Scientist: The target is a carrier domain-containing protein from Myxococcota: MDRTKLLVFFHAEASEIAERDLGHATEDTLIADLGLDSLSVLELVGSLERELALELPTEALDGVETIGQLFDVIEARAPHARAS

The starting antibody Fv, numbered sequentially along each chain, is: VH: DVQLQESGPSLVKPSQTLSLTCSVTGDSVTSGKWSWIRKFPGNRLEYMGYVNSDGSTRYNPSLKSRISITRDTSKNQYYLDLNSVTTEDTATYYCANLRRDYWGQGTLVTVSA VL: DIVLTQSPATLSVTPGNSVSLSCRASQSVSHSLHWYQQKSHESPRLLIKYALILNSGIPSRFSGSGSGTDFTLSINSVETEDFGMYFCQQRHGGRQTFGGGTKLEIK

Backbone model:
């Protein structure tokens, strides 16, 4: 899944979990600015893990502040991204 | 693997309470949103509501105060109670977790005198 | 409530031909529109999520398009196992609703 599709998936999934319109978001958007509570964040991470078939343990997310930084972690852990 | 299995009566009399159990194996009801959905004769689907991981609920307003969804985390089960049923509540009832794409097989409940 | 209107109500098709099913929302649901198939005596089967994304294990002859209020499910080269009911569902703002369905039947 390329980063453009990943952004669409992330934003739509987060909006459904939070049960509200989260407004405009880009890779530069701070995840904290989405206003998700702790349960919603946990559910969103779980959804990403299931959709992408990868693990995102707490330590892998250390220092992640923006949506783009999260996608950097995801790409580093994606199975086909490691093929070279 | 994950299984959801509905259980309860197949026949309920008008004005009584319809009570169903969803037994979940392979995943925990303490995580995610756990829903009830029903299909009427004529193939119309209706979302009824959910219980969330923190025990909070959200219900379809059309069911107003008639519906209650609860859970028992020690049994890994969640429940539907629908009060004051009429023949219009005759439907196949499904338990589901939509985000994880889990569905029970469905159970037909007929409301008849 | 957000009303989802599916058309046509019934669609007759010869296997091998392609079809498109319409779902229209009474107000914008952004990408929060999902497509299900349901065959007789079976639970709903998720085909397309977020209007565009093919669910795991679903054949690539299924695809979805649209956003906002107008959505389409396309089936290229319909196969005999594709006959049954098709429902759209929206999950915008937590008030989930289903469309009335389209019955896909053999011509």
């Amino acid at each position: 899944m390329d980063r453009t599709k990943l952004l669409v998936f992330f934003h739509a999934e987060a909006s459904e979990i939070a049960e509200r319109d989260l407004g405009h978001a880009t890779e530069d958007t701070l995840i904290a600015d989405l206003g998700l509570d702790s349960l919603s964040v946990l559910e969103l991470v779980g959804s990403l893990e299931r959709e992408l078939a990868l693990e995102l343990p707490t330590e892998a997310l250390d220092g992640v502040e923006t949506i783009g930084q999260l996608f950097d972690v995801i790409e580093a852990r994606a199975p086909h991204a490691r093929a070279s | 693997d994950v299984q959801l299995q509905e259980s309860g009566p197949s026949l309920v009399k008008p004005s009584q309470t319809l009570s169903l159990t969803c037994s979940v194996t392979g995943d925990s009801v303490t995580s995610g949103k756990w829903s009830w959905i029903r299909k009427f004769p004529g193939n119309r689907l209706e979302y009824m509501g959910y219980v969330n991981s923190d025990g909070s609920t959200r219900y379809n307003p059309s069911l107003k105060s008639r519906i209650s969804i609860t859970r028992d985390t020690s049994k890994n089960q969640y429940y539907l109670d629908l009060n004051s049923v009429t023949t219009e509540d005759t439907a196949t009832y499904y338990c589901a977790n939509l985000r994880r794409d889990y569905w029970g097989q469905g159970t037909l409940v007929t409301v008849s005198a | 409530d957000i009303v989802l209107t599916q058309s046509p109500a019934t669609l007759s098709v010869t296997p091998g031909n392609s079809v498109s099913l319409s779902c229209r929302a009474s107000q914008s649901v952004s990408h929060s529109l999902h497509w299900y198939q349901q065959k007789s005596h079976e639970s709903p089967r998720l085909l397309i999520k977020y209007a565009l994304i093919l669910n795991s294990g679903i054949p690539s002859r299924f695809s979805g398009s649209g956003s906002g209020t107008d959505f389409t499910l396309s089936i290229n080269s319909v196969e005999t196992e594709d006959f049954g009911m098709y429902f759209c569902q929206q999950r915008h703002g937590g008030r989930q609703t289903f469309g009335g369905g389209t019955k896909l039947e053999i011509k």

Colleague: Every structure and outcome here comes from a structural model, so the effects are plausible but unverified predictions.

Scientist: In the first round, does the variant with light-chain p.Ser32Arg, p.Tyr50Val, p.Ile53Lys and p.Gly94His gain or lose affinity?

Colleague: It loses a great deal of predicted affinity. In the starting design, light-chain Tyr50 lies against target Phe9 and Ala12 and hydrogen-bonds to Glu13 and Glu16, which valine cannot do. The variant has no reliable placement, so its new contacts are unknown.

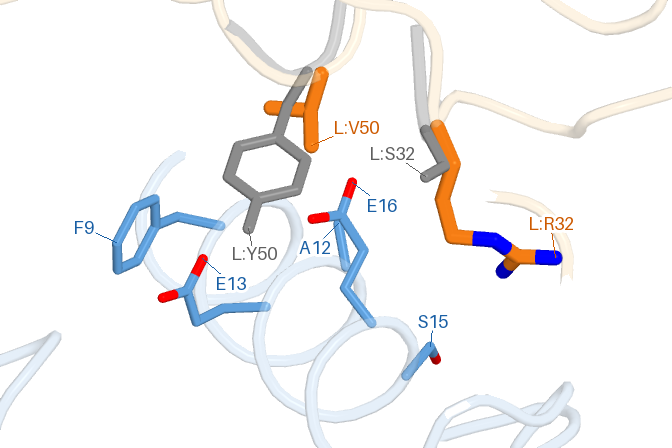
Light-chain p.Tyr50Val and p.Ser32Arg, overlaid on the earlier pose near target Phe9 and Glu16, with old side chains gray, new ones orange and target residues blue. In every panel, a dashed line is a polar contact in that particular model; the description keeps to bonds found in a majority of the models.

Scientist: Is the binder worse after heavy-chain p.Tyr50Val, p.Asp54Asn and p.Arg100Lys with light-chain p.Gly93His?

Colleague: Yes, it is predicted to bind worse. Heavy-chain position 50 loses its hydrogen bond to target Glu19, and position 54 loosens against Leu39. Light-chain His93 reaches target Arg20 and Asp21, apparently without compensating.

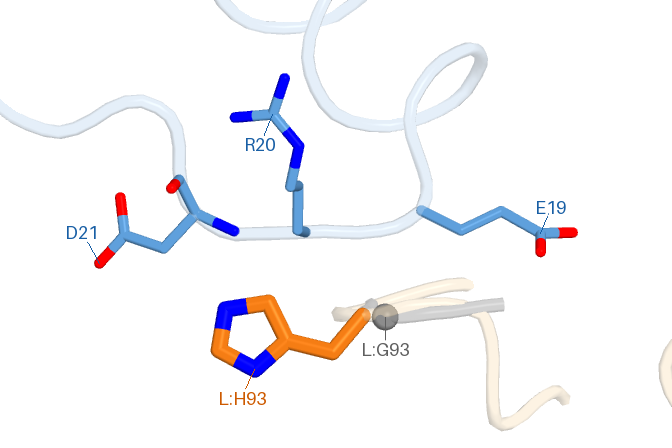
Light-chain p.Gly93His beside target Glu19, Arg20 and Asp21.

Scientist: Are heavy-chain p.Gly32Pro and p.Lys33Tyr with light-chain p.Ser32Gly and p.Gly94Leu worth it?

Colleague: Probably not; binding is predicted to fall sharply. Heavy-chain Pro32 meets target Glu43, but Tyr33 gives up the lysine's salt bridge to Glu19, and light-chain Gly32 loses the serine's hydrogen bond to Glu16. Leaving these acids with fewer partners may be the cost.

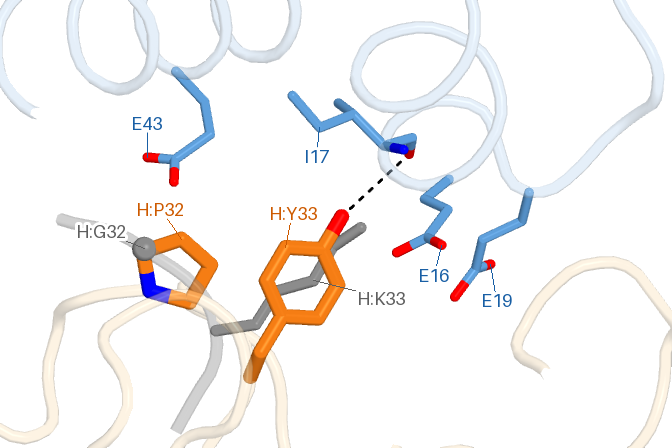
Heavy-chain p.Lys33Tyr and p.Gly32Pro near target Ile17, Glu19 and Glu43.

Scientist: Would heavy-chain p.Ser53Thr with light-chain p.Tyr50Gly, p.Ile53Val and p.Gly94Ile help or hurt?

Colleague: Hurt badly, the model says. Light-chain Gly50 keeps none of the tyrosine's contacts, and the shorter Val53 only grazes target Phe9. That probably outweighs heavy-chain Thr53 settling against target Leu39.

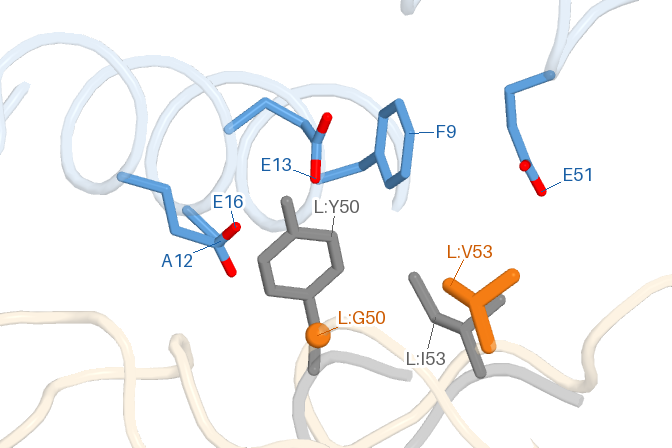
Light-chain p.Tyr50Gly and p.Ile53Val facing target Phe9, Glu13 and Glu16.

Scientist: Do heavy-chain p.Arg58Tyr and light-chain p.Ile53Arg raise or lower affinity?

Colleague: They lower predicted affinity greatly. They remove the heavy-chain arginine's salt bridge to target Glu19 and the light-chain isoleucine's nonpolar contact with Phe9. The resulting pose is too uncertain to show what replaces either.

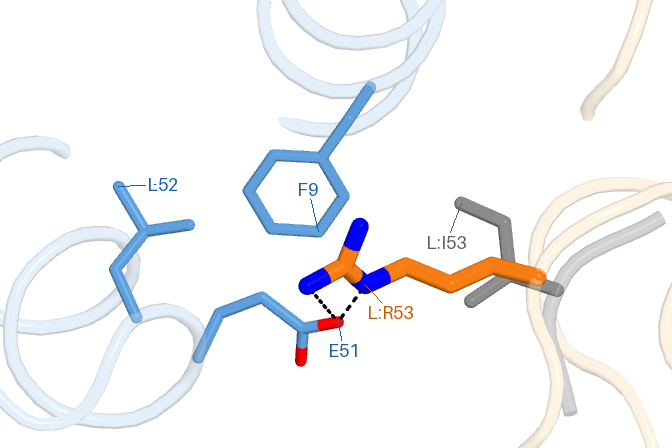
Light-chain p.Ile53Arg near target Phe9, Glu51 and Leu52.

Scientist: Is it a worse binder after heavy-chain p.Tyr50Glu and p.Asp54Tyr?

Colleague: No, predicted binding is about the same. Heavy-chain Glu50 replaces a hydrogen bond to target Glu19 with a nearby like charge, while Tyr54 keeps the contact with Leu39 and adds a hydrogen bond to Asp37. These may cancel, and the starting design remains the current lead.

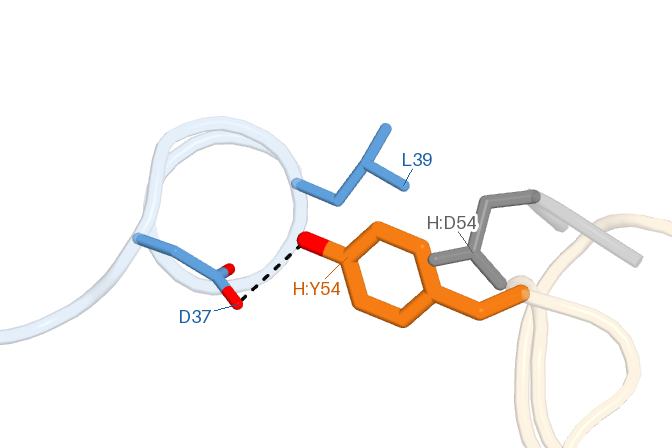
Heavy-chain p.Asp54Tyr beside target Asp37 and Leu39.

Scientist: I'm thinking about heavy-chain p.Asp54Arg with light-chain p.Ser32Gln. Worth it?

Colleague: Probably, yes; a gain in binding is predicted. In CDR-H2, Arg54 trades contact with target Leu39 for a salt bridge to Asp37, a natural match for that acid. In CDR-L1, the longer Gln32 hydrogen-bonds to the target Ala12 backbone, where serine bonded to Glu16. Some salt bridges to target Glu16 and Glu19 disappear, yet the pair wins overall, and both edits enter the current lead.

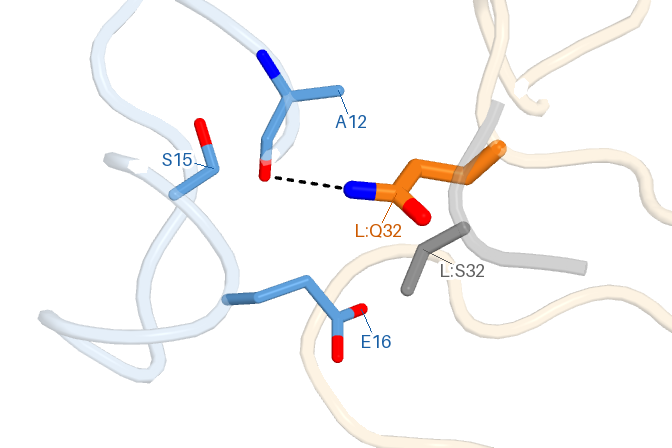
Light-chain p.Ser32Gln beside target Ala12, Ser15 and Glu16.

Scientist: Would heavy-chain p.Lys33Ser with light-chain p.Ser30Lys, p.Leu52Ile and p.Gly93Ala help or hurt?

Colleague: Help, by prediction. Light-chain positions 30 and 93 had no lasting contact; now Lys30 forms a salt bridge with target Asp21 and Ala93 rests against Arg20. Light-chain Ile52 keeps the contact with target Val8. Heavy-chain Ser33 lets go of target Glu16 and Glu19, but Ser53 gains a hydrogen bond to Glu43 and Arg54 meets Leu39. No edit can be credited alone, and all four join the current lead.

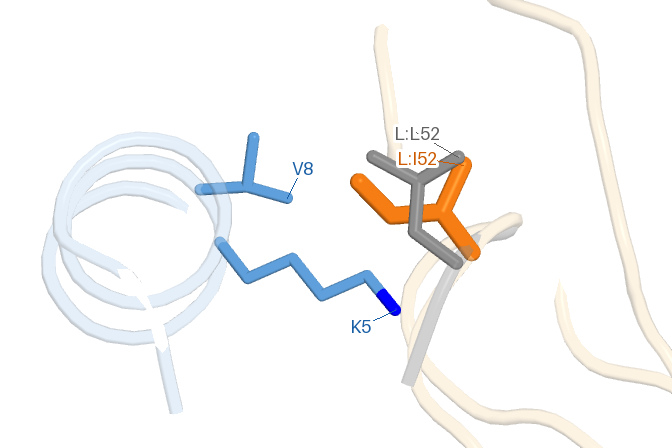
Light-chain p.Leu52Ile near target Lys5 and Val8.

Scientist: Against that lead, do heavy-chain p.Gly32Lys and light-chain p.Ile52Pro gain or lose affinity?

Colleague: They lose heavily in the model. Heavy-chain Lys32 finds no stable partner, and light-chain Pro52 leaves target Val8. Heavy-chain contacts with target Glu43 and Leu39 also slip, perhaps because the edits change loop shape.

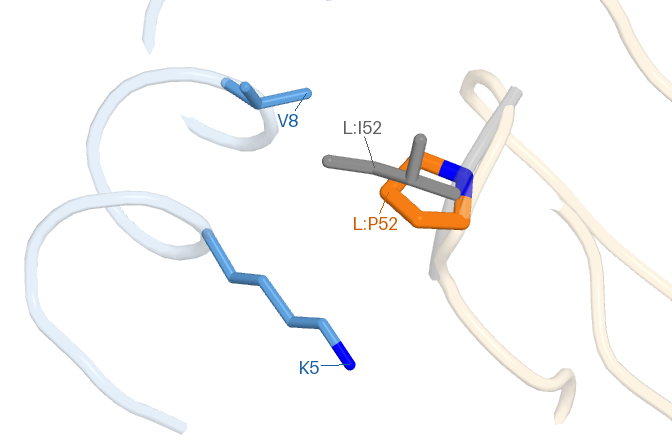
Light-chain p.Ile52Pro near target Lys5 and Val8.

Scientist: Does it bind worse with light-chain p.Lys30Ser, p.His31Tyr, p.Tyr50Glu and p.Ile52Trp?

Colleague: Yes, far worse by prediction. Light-chain Glu50 sets a negative charge beside target Glu13 and Glu16, where tyrosine made hydrogen bonds, so repulsion is likely. Light-chain Ser30 drops the salt bridge to target Asp21, and Trp52 touches Lys5 instead of Val8.

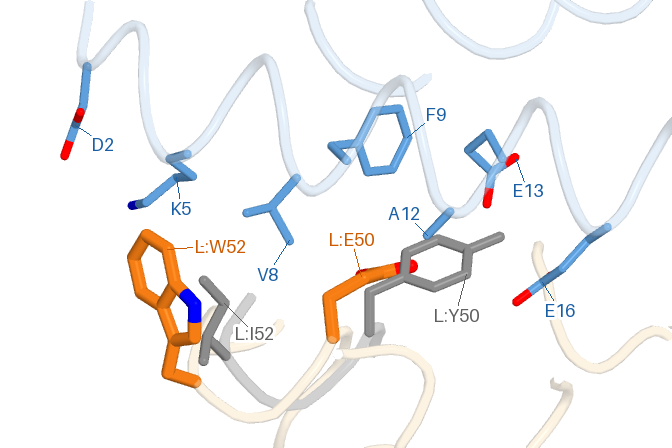
Light-chain p.Tyr50Glu and p.Ile52Trp facing target Lys5, Val8, Glu13 and Glu16.

Scientist: Is heavy-chain p.Gly32Gln with light-chain p.Lys30Val, p.His31Leu and p.Tyr50Asn worthwhile?

Colleague: Probably not; binding is predicted to fall. Light-chain Leu31 still covers target Val8, but Val30 cannot pair with Asp21. Light-chain Asn50 is polar yet seems too short, only brushing the target helix the tyrosine gripped.

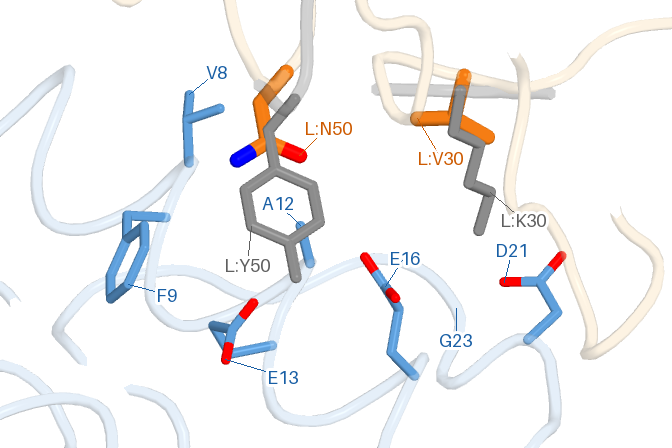
Light-chain p.Tyr50Asn and p.Lys30Val near target Phe9, Ala12 and Asp21.

Scientist: Would heavy-chain p.Gly32Leu and p.Tyr50Glu with light-chain p.Ile52Leu and p.Ala93Arg help or hurt?

Colleague: They are expected to hurt considerably. Light-chain Arg93 swaps contact with target Arg20 for a salt bridge to Asp21, but heavy-chain Tyr50, Asn52 and Arg58 all lose their hydrogen bonds to target Glu19. Heavy-chain Glu50 appeared earlier in a neutral variant, so its charge alone may not explain this.

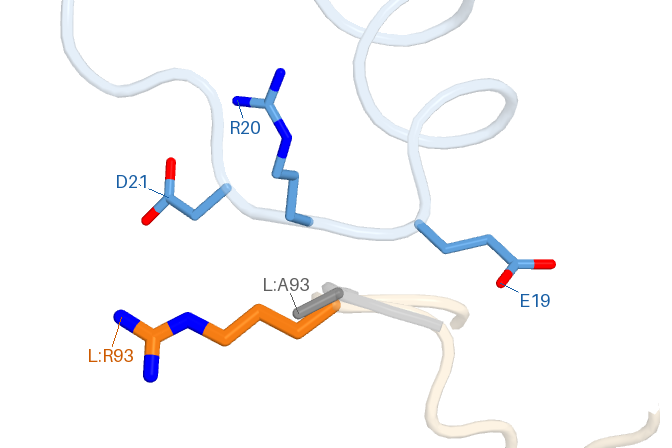
Light-chain p.Ala93Arg beside target Glu19, Arg20 and Asp21.

Scientist: What happens to affinity with heavy-chain p.Ser53Thr and light-chain p.Gln32Leu, p.Ile52Val and p.His92Tyr?

Colleague: Predicted affinity is conserved. Heavy-chain Thr53 retains a hydroxyl for target Glu43. Light-chain Leu32 trades hydrogen bonds for close contact with target Ala12 and Glu16, Val52 loosens from Val8, and Tyr92 adds a hydrogen bond to Asp21. The current lead stays.

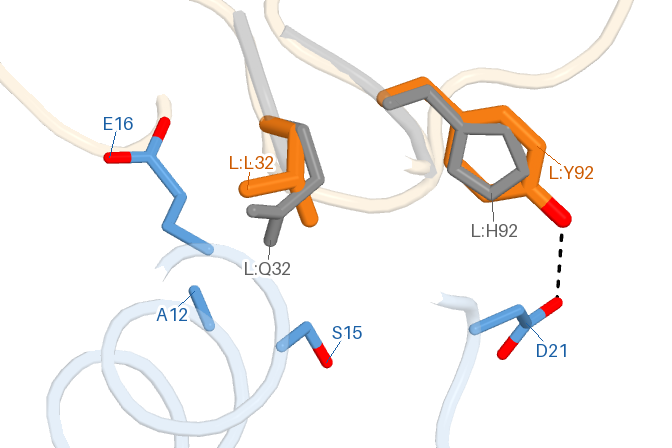
Light-chain p.Gln32Leu and p.His92Tyr near target Ala12, Glu16 and Asp21.

Scientist: Is the binder worse with just light-chain p.Ile52Val and p.His92Tyr?

Colleague: No, it is modelled to bind about the same, so neither is kept. The looser fit at target Val8 and the new bond to Asp21 may offset each other, or both may matter little. This suggests the previous round's other two edits are, together, roughly neutral too.

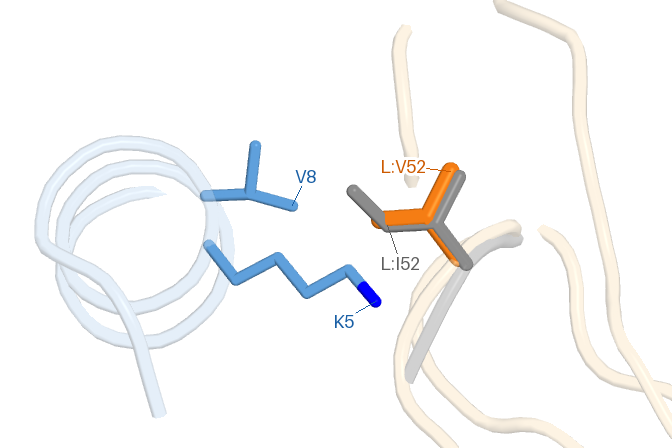
Light-chain p.Ile52Val near target Lys5 and Val8.

Scientist: How about heavy-chain p.Ser53Thr, p.Arg58Tyr and p.Arg100Lys with light-chain p.Ile53Glu? Worth it?

Colleague: Probably not; a steep drop in binding is predicted. Light-chain Glu53 abandons target Phe9 and sits near the like charge of Glu51. Heavy-chain Tyr58 loses the arginine's hydrogen bond to the target Glu19 backbone. Heavy-chain Thr53 and Lys100 keep their partners, making them less likely causes.

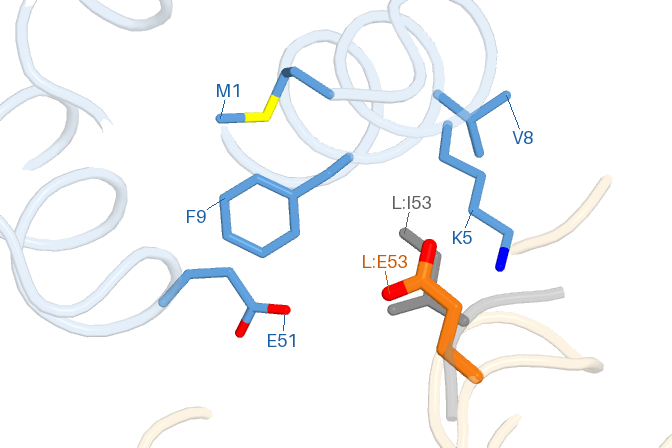
Light-chain p.Ile53Glu near target Phe9 and Glu51.

Scientist: Would heavy-chain p.Arg99Gln and light-chain p.Ile52Pro help or hurt?

Colleague: Hurt a lot, according to the prediction. In CDR-H3, Arg99 forms salt bridges with target Glu13 and Glu43, whereas neutral glutamine hydrogen-bonds to Glu13 and misses Glu43. Light-chain Pro52 again leaves target Val8, so either edit could be responsible.

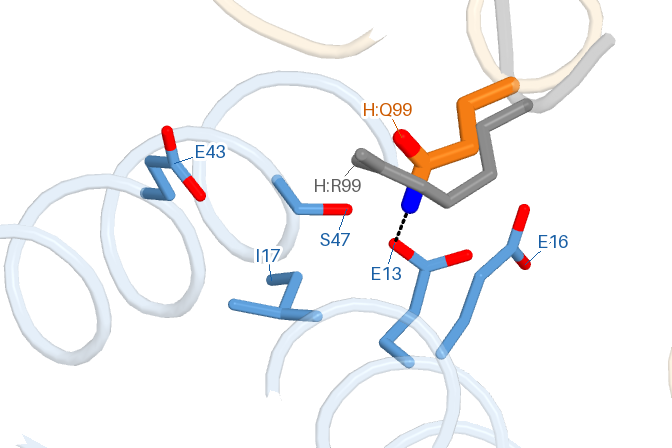
Heavy-chain p.Arg99Gln among target Glu13, Glu16 and Glu43.

Scientist: Does affinity rise or fall with heavy-chain p.Arg99Lys and light-chain p.His31Val, p.Tyr50Leu and p.Gly94Asp?

Colleague: Predicted affinity falls a long way. Heavy-chain Lys99 keeps the charge but pairs with target Glu13 and Glu16, leaving Glu43. Light-chain Leu50 still touches target Phe9 and Ala12 but lacks the tyrosine's hydrogen-bonding hydroxyl. The pose shifts, and heavy-chain Tyr50 and Asn52 detach from target Glu19.

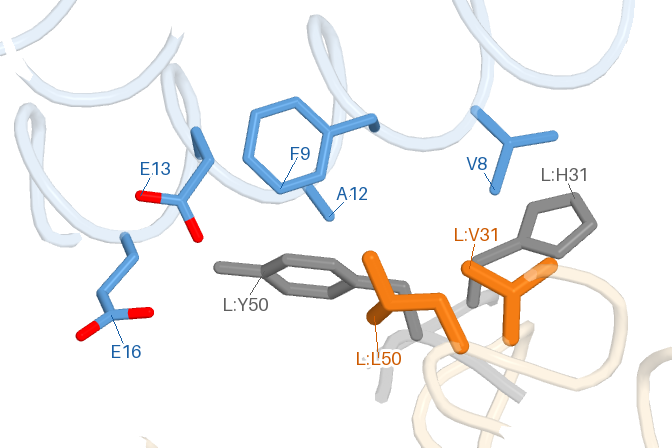
Light-chain p.Tyr50Leu and p.His31Val facing target Val8, Phe9, Ala12 and Glu16.

Scientist: Which design comes out best overall?

Colleague: The lead from round eight, with heavy-chain p.Lys33Ser and p.Asp54Arg and light-chain p.Ser30Lys, p.Ser32Gln, p.Leu52Ile and p.Gly93Ala. It is predicted to bind far better than the start, with a confidently modelled interface: VH: DVQLQESGPSLVKPSQTLSLTCSVTGDSVTSGSWSWIRKFPGNRLEYMGYVNSRGSTRYNPSLKSRISITRDTSKNQYYLDLNSVTTEDTATYYCANLRRDYWGQGTLVTVSA VL: DIVLTQSPATLSVTPGNSVSLSCRASQSVKHQLHWYQQKSHESPRLLIKYAIILNSGIPSRFSGSGSGTDFTLSINSVETEDFGMYFCQQRHAGRQTFGGGTKLEIK

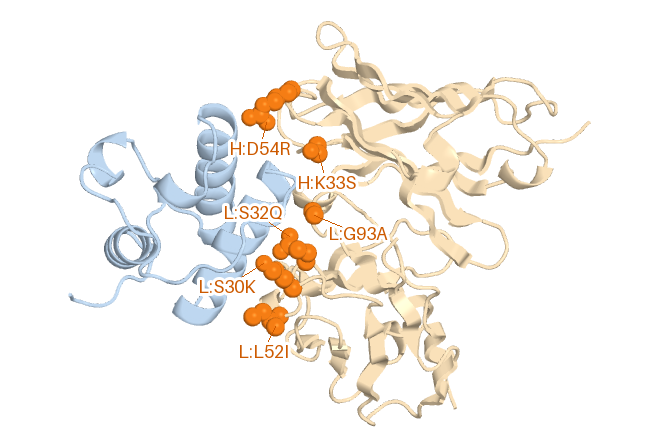
The final complex, with the target pale blue, the binder pale orange and side chains that differ from the start as orange spheres.

Scientist: So what does this target want from a binder?

Colleague: The predictions favor positive charges and hydrogen-bond donors placed to reach its acids. Heavy-chain Arg99 spans target Glu13 and Glu43, heavy-chain Arg54 meets Asp37, and light-chain Lys30, Lys49 and Arg91 meet Asp21, Glu51 and Glu16 respectively. Heavy-chain Tyr50, Asn52 and Arg58 hold target Glu19, while a hydroxyl at heavy-chain position 53 suits Glu43.

They also favor nonpolar cover for target Val8 and Phe9, from light-chain Ile52 and Ile53. Light-chain Tyr50 serves both needs, with a ring for the helix surface and a hydroxyl for its glutamates. Light-chain positions 32 and 92 appear more tolerant.

The predictions argue against replacing light-chain Tyr50 or heavy-chain Arg58 or Arg99, and against a charge at light-chain position 53, proline at light-chain position 52, or enlarging heavy-chain Gly32 or light-chain Gly94. Those edits always came with others, so each warning is an inference.